A surface made mostly of loops poses a mixed chemical problem: a binder must cover aromatic and greasy side chains while also accommodating nearby charges and exposed backbone. Here that surface belongs to a peptidase M15C domain-containing protein from Methylocystis, and the binder is a nanobody. Every structure and outcome below comes from computation, and no affinity has been measured.

The target sequence, possibly a single domain, is: MQWPNEHKAGELIAFYGDPVLHSSINPKWEHDNIVDLNPPYAMRYSWGPPVTRLRFHRKCRDAFGEALLVIKKLYGTQADIEAHRLHLTGGSLMVRLMRGSNSSWSTHSFGAALDIDPEHNPFRRKWRPGFIPIEAAHAFEACGLVWRGANGDVDPMHFQAVAR

The starting nanobody is: QVQLVESGGGLVQAGGSLRLSCAASGSISGILGMGWYRQAPGKERELVAAIELYVDDTYYADSVKGRFTISRDNAKNTVYLQMNSLKPEDTAVYYCAAYDMLRSKLYWGQGTQVTVSS

A model of the two together, with the target as the first chain:
Amino acid sequence: MQWPNEHKAGELIAFYGDPVLHSSINPKWEHDNIVDLNPPYAMRYSWGPPVTRLRFHRKCRDAFGEALLVIKKLYGTQADIEAHRLHLTGGSLMVRLMRGSNSSWSTHSFGAALDIDPEHNPFRRKWRPGFIPIEAAHAFEACGLVWRGANGDVDPMHFQAVAR
Amino acid sequence: QVQLVESGGGLVQAGGSLRLSCAASGSISGILGMGWYRQAPGKERELVAAIELYVDDTYYADSVKGRFTISRDNAKNTVYLQMNSLKPEDTAVYYCAAYDMLRSKLYWGQGTQVTVSS
């Protein structure tokens, strides 16, 4: 799958549409483009409530769904998934600026990103043992998603349908 | 640097009602969700109700479904917990919490006591 490149001006908006109206989510864009993903195993927000649905752009929702199915197959049981904290999410769709930018919208704004277990995969840290299992991160990559902990990158919680 | 201020707790007779409020201030642009937790003496803190602010999805613990309602105002900086048909087992300190997705951090209020007498 060829995802838009986040470093090439306008590619995200050309591919996903413009999610922003007056610094918040654009209601027409949301209606036309955002779809639900029902997780294939029980997931929970890292702050407590169970996940009933995750929201993604229609163009990438299935890639995230496939990645979570691969994780389910890889770990086998809900207990084993939870032992690795792969059931915890920091969220998916949110219109916000990219961390450290005052002008670029986060890939979460396009419904094109998912955070896994933020507490144990902190921003501005390189991946190391004890963070997300490397084979789980590779499951997302095998489904065509970009892991922001790969190759020494410093957002190991973050998976996106946006090319670097 | 999210501050949460709870109000509305107190003493009430069984069967009565209370409305808790939680106002969020500070750097709140990244808040994905807010909720109410409670902790009774000798028990672990438990999630009672939550609202995901982006899509208004709500969650309720089984023990409070049908009796408690979480809501928010138009400014989206304040959440409420309407507690109806209160029971003595609802007695606890109620804590507001807010999850900041930008900072990957859960912020807590000071807590407000709810006491339901029989």

Numbering runs sequentially along each chain, without an antibody scheme. Each variant is made from, and compared with, the best design so far, called the template.

G33R puts arginine at the binder's Gly33, a CDR1 residue that only grazes the target's Trp47. Is the nanobody predicted to attach better than before? No, it is predicted to attach far less well, and the template stays. No reliable binding arrangement emerges, so there are no new contacts to read. A long, charged side chain may not fit here, or the loop may need glycine's backbone freedom.

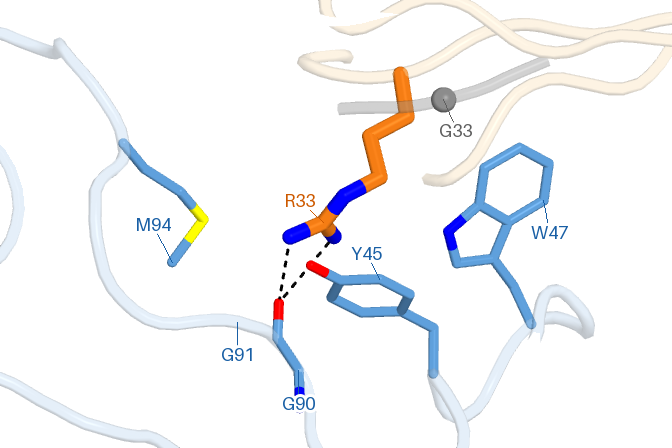
G33R is shown with the target's Tyr45, Trp47, Gly90 and Met94, with the old side chain gray, the new one orange and target residues blue. These views use one predicted model apiece and draw its polar contacts as dashes; the description keeps to bonds found in a majority of the models.

M101N changes the binder's Met101 in CDR3, which rests against the target's Gly90, Gly91, Met94 and His108 and makes a backbone hydrogen bond to Arg99. What is the predicted effect on binding? It is favourable, and this variant becomes the template. Asn101 keeps the Met94 contact and the backbone bond, and adds hydrogen bonds to the target's Arg96, Asp115 and Gly90 backbone. An amide both donates and accepts hydrogen bonds, which probably suits a spot bordered by opposite charges better than methionine does.

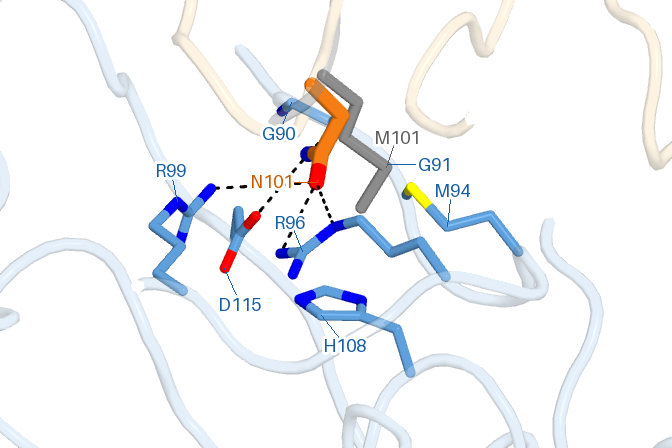
M101N is shown with the target's Gly90, Met94, Arg96, Arg99 and Asp115.

G33F and Y59M alter the binder's Gly33, at the edge of the target's Trp47, and its CDR2 residue Tyr59, which lies against the target's Pro49 and Pro50. How does this variant compare with the template? It is predicted to underperform by a wide margin and is dropped. Its placement on the target is too uncertain to assign contacts. Trouble with a bulky residue at position 33 would fit the arginine result, but losing an aromatic ring against the prolines could also matter.

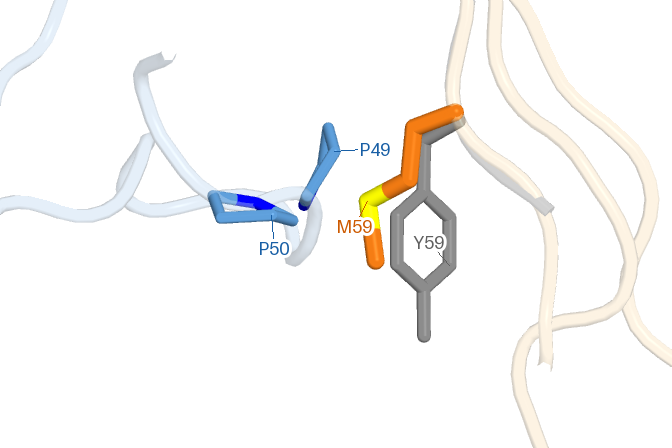
Y59M is shown with the target's Pro49 and Pro50, with the variant laid onto the earlier design's pose.

S104D adds a negative charge at the binder's Ser104 in CDR3, which brushes the target's Arg99, Pro118 and Met157. Should we expect better attachment? No, the prediction is for poorer attachment, so the template stands. Asp104 sits against the target's Pro118 and forms no salt bridge with Arg99. The carboxylate may be giving up water without finding a partner in return.

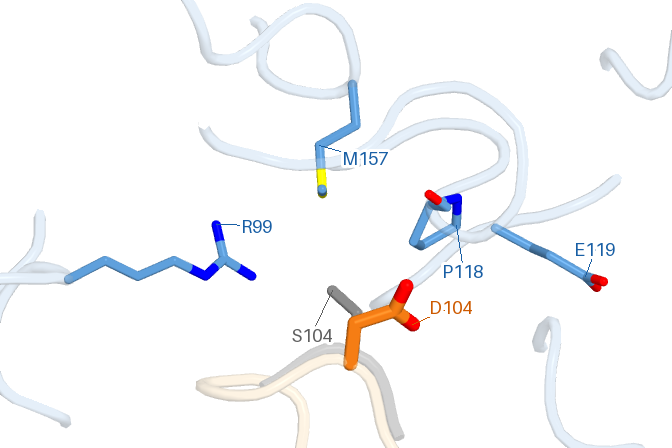
S104D is shown with the target's Arg99, Pro118, Glu119 and Met157.

L102Y replaces the binder's Leu102, a CDR3 residue that leans on the target's Arg96 and Arg99 and bonds to the latter through its backbone. How would you characterise the effect? It is neutral: predicted binding is about the same, and the edit is not adopted. Tyr102 preserves these contacts and adds a hydrogen bond to the backbone of the target's Gly100. Either side chain can apparently lie along the arginines, and the extra bond may merely replace one with water.

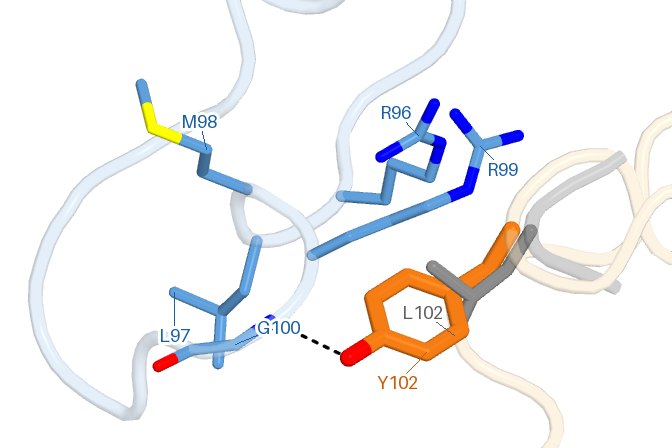
L102Y is shown with the target's Arg96, Arg99 and Gly100.

Y54V and N101D change two binder loops. Tyr54 in CDR2 covers the target's Leu93, Met94 and Val95 and has hydrogen bonds involving Arg55 and the Val95 backbone, while Asn101 bonds to the target's Gly90, Arg96, Arg99 and Asp115. Where does this variant stand against the template? It is predicted to fall far below it and is discarded. Val54 retains only the Met94 contact. Asp101 forms a salt bridge with the target's Arg96, but loses the other hydrogen bonds and brings its charge close to the like-charged Asp115. Lost hydrophobic cover and repulsion are both plausible causes, and this pairing cannot separate them.

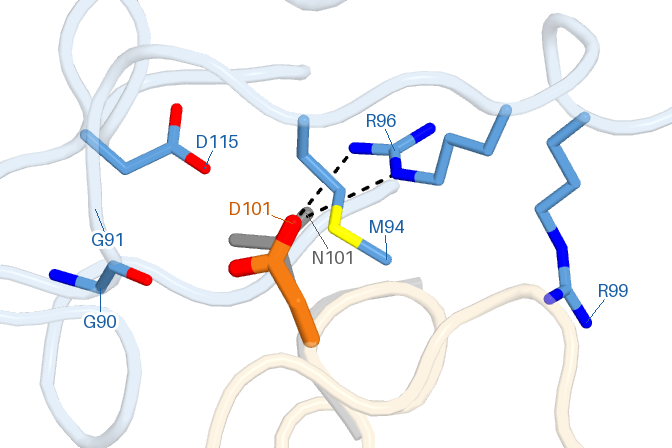
N101D is shown with the target's Gly90, Met94, Arg96, Arg99 and Asp115.

Y99F and L106F put phenylalanine at two CDR3 positions. The binder's Tyr99 contacts the target's Trp47 and Gly90, and its Leu106 also meets Trp47. Does the nanobody now attach better in the model? No, it attaches much less well, and neither edit is kept. Both new rings touch the target's Trp47, as the binder's Glu52 now does, but position 99 loses Gly90. The missing hydroxyl or crowding from the larger residue at 106 might be responsible, though the small contact changes hardly explain so large a drop.

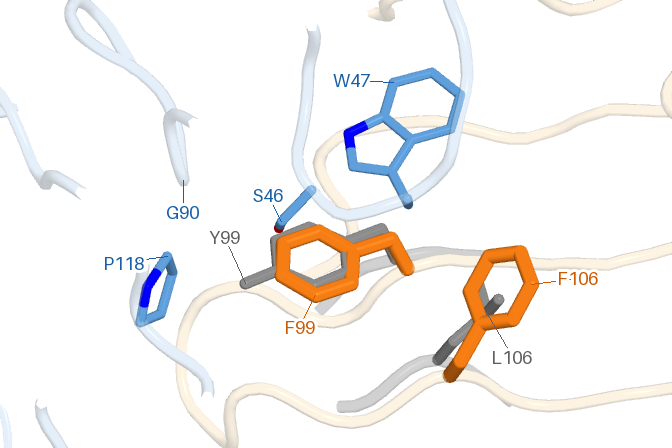
Y99F and L106F are shown with the target's Ser46, Trp47, Gly90 and Pro118.

L32N swaps the binder's Leu32 in CDR1, which sits against the target's Tyr45 and Met94, for a polar residue of similar size. What does this do to computed binding? Binding improves, and the variant, now carrying M101N and L32N, becomes the template. Asn32 gives up Tyr45, keeps Met94 and forms a hydrogen bond to the backbone of the target's Gly90. As at binder position 101, a compact amide seems to satisfy a backbone group that a nonpolar side chain cannot.

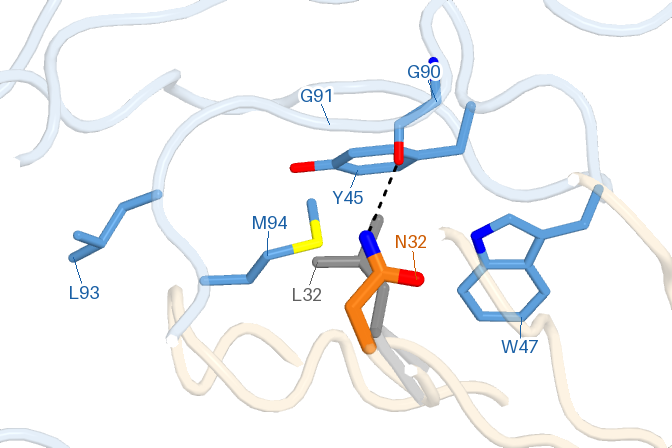
L32N is shown with the target's Tyr45, Gly90, Gly91 and Met94.

V55I and L106I are both conservative. The binder's Val55 in CDR2 lies against the target's Arg53 and Arg55, with a backbone hydrogen bond to Arg53, and its Leu106 touches the target's Trp47. How does the pair measure up? It is predicted to underperform the template, which is retained. Both isoleucines keep the same partners as the residues they replace, so the contacts do not explain the decline.

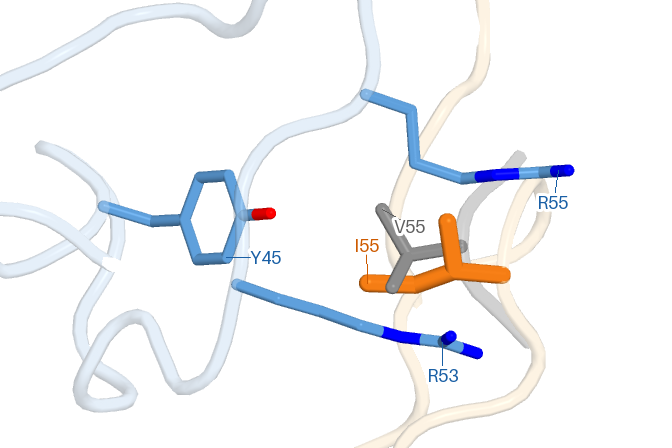
V55I is shown with the target's Tyr45, Arg53 and Arg55.

N32H and L102T edit the binder's Asn32, which engages the target's Gly90 backbone and Met94, and its Leu102, which rests on the target's Arg96 and Arg99. Is better attachment predicted? No, predicted attachment is weaker, and the template is unchanged. His32 touches the target's Tyr45, Gly91 and Met94 but lacks the Gly90 bond. Thr102 keeps only its backbone bond to Arg99, probably being too short to lie along the arginines. Either loss could account for the result.

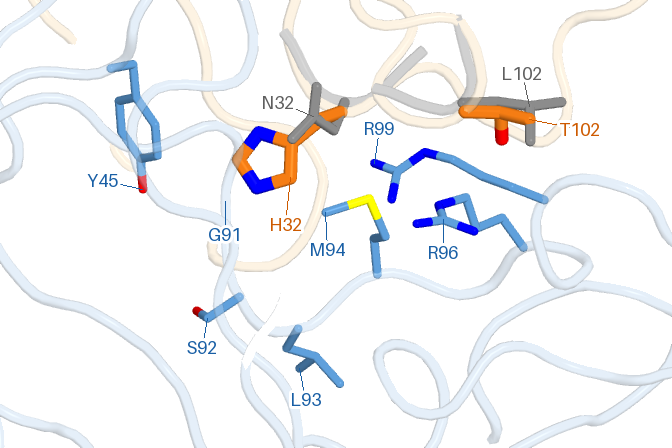
N32H and L102T are shown with the target's Tyr45, Gly91, Met94, Arg96 and Arg99.

E52L and L102Y change the binder's Glu52, a CDR2 residue set against the target's Tyr45, and its Leu102 beside the target's Arg96 and Arg99. What is their predicted effect together? It is favourable, and both edits enter the template. Leu52 keeps the Tyr45 contact, Tyr102 again bonds to the target's Gly100 backbone, and the binder's framework Tyr37 gains side-chain contact with Trp47. The improvement comes despite losing a salt bridge from the binder's Asp57 to the target's Arg53, and a hydrogen bond from its Asn101 to Arg99, although their backbone bond remains. Since L102Y alone is neutral on an earlier template, replacing a charge with a hydrocarbon beside Tyr45 is the likelier source of the gain, but E52L is not tested alone.

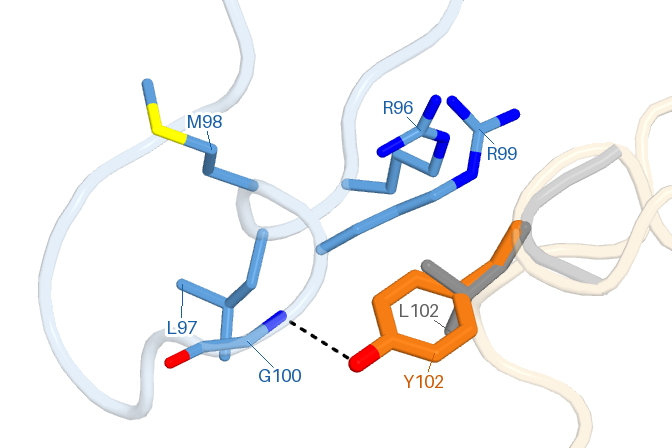
L102Y is shown with the target's Arg96, Arg99 and Gly100.

S29E introduces an acid at the binder's Ser29 in CDR1, which skims the target's Met94, Val95 and Arg96. How does it compare with the template? It is predicted roughly to match it and is not carried forward. Glu29 remains just as peripheral and makes no salt bridge with Arg96, while the binder's Leu52 picks up contact with the target's Trp47. The new charge probably stays in water, where it matters little.

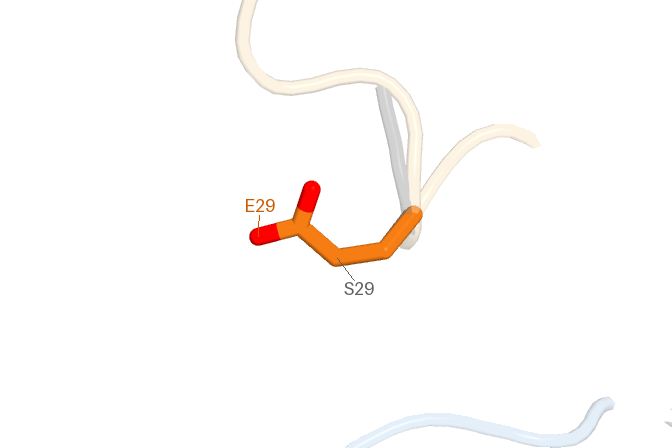
S29E is shown alone, as no target residue is close enough to be drawn.

L106T places a smaller, polar residue at the binder's Leu106, next to the target's Trp47. Is the nanobody expected to attach better? No, about as before, so leucine stays. Thr106 scarcely reaches the tryptophan, and the binder's Leu52 gains contact with the target's Pro49. Close contact from position 106 therefore seems dispensable, although that does not clear phenylalanine or isoleucine there, each tried only with a second edit.

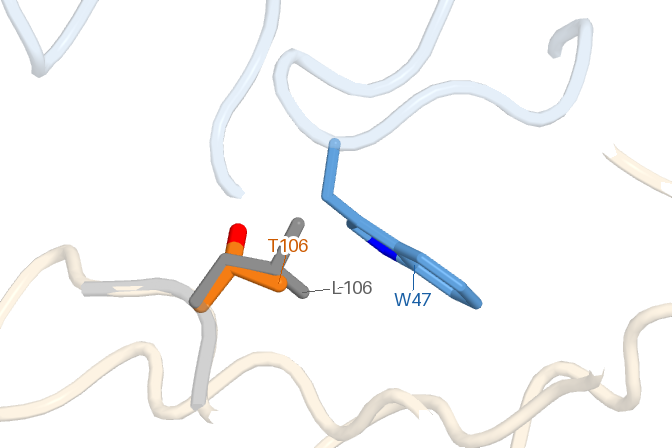
L106T is shown with the target's Trp47.

I31F and N101Y install aromatic rings at the binder's Ile31 in CDR1, which lightly touches the target's Met94, and at Asn101, with its bonds to the target's Gly90, Arg96, Arg99 and Asp115. What happens to modelled binding? It suffers greatly, and the template is kept. Phe31 finds no lasting partner. Tyr101 lies against the target's Met94, Arg96 and Asp115 and bonds to His108, Asp115 and Arg99, but loses the hydrogen bonds to Gly90 and Arg96. Elsewhere, the binder's Leu52 and Tyr99 gain contacts, while its Tyr37, Tyr54 and Tyr102 lose some. An oversized residue at 101 may be shifting the interface, though Phe31 could also disturb CDR1.

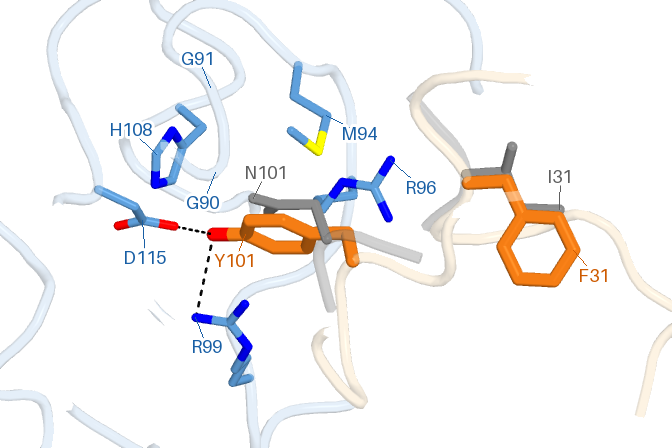
N101Y and I31F are shown with the target's Gly90, Met94, Arg96, His108 and Asp115.

G35M adds a side chain at the binder's Gly35, at the end of CDR1 and just within reach of the target's Trp47. How does this variant fare against the template? It is predicted to underperform and is set aside. Met35 and the binder's Asn32 now press against the tryptophan, but its Tyr37 and Ala50 lose their close fit to it. Methionine probably displaces the ring from space that glycine leaves open.

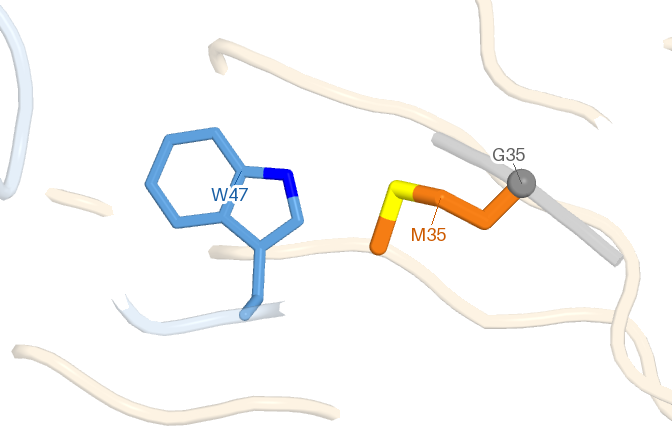
G35M is shown with the target's Trp47.

The best design overall carries L32N, E52L, M101N and L102Y. It is predicted to bind far better than the starting nanobody, with a confidently modelled interface.

Its sequence is: QVQLVESGGGLVQAGGSLRLSCAASGSISGINGMGWYRQAPGKERELVAAILLYVDDTYYADSVKGRFTISRDNAKNTVYLQMNSLKPEDTAVYYCAAYDNYRSKLYWGQGTQVTVSS

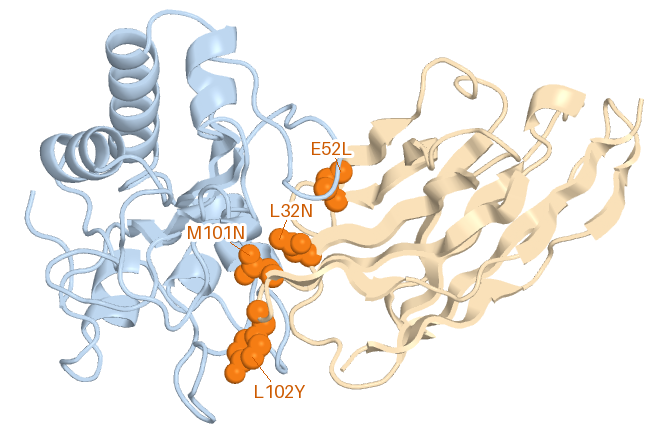
The whole final complex is shown with the target pale blue, the binder pale orange and the side chains that differ from the start as orange spheres.

The predictions favour a binder that matches two kinds of surface. Around the target's Gly90, Arg96 and Asp115, they favour small, neutral hydrogen-bonding side chains, with the clearest evidence for asparagine at binder positions 32 and 101. Around the target's Tyr45, Trp47, Pro49 and Pro50, they favour a close, largely nonpolar fit, supplied by the binder's Tyr37, Leu47, Ala50, Leu52, Tyr59 and Tyr99. The binder's Tyr54 covers the target's Leu93 to Val95, and either leucine or tyrosine at 102 lies along the target's Arg96 and Arg99. Support for keeping the tyrosines at 54, 59 and 99 comes only from paired edits.

The predictions argue against bulk at the binder's Gly33 and Gly35 and against an acid at 104. Less certainly, they disfavour an acid or a large ring at 101 and a short side chain at 102. Positions 29 and 106 tolerate some change, and an added contact or salt bridge is by itself no assurance of better predicted binding.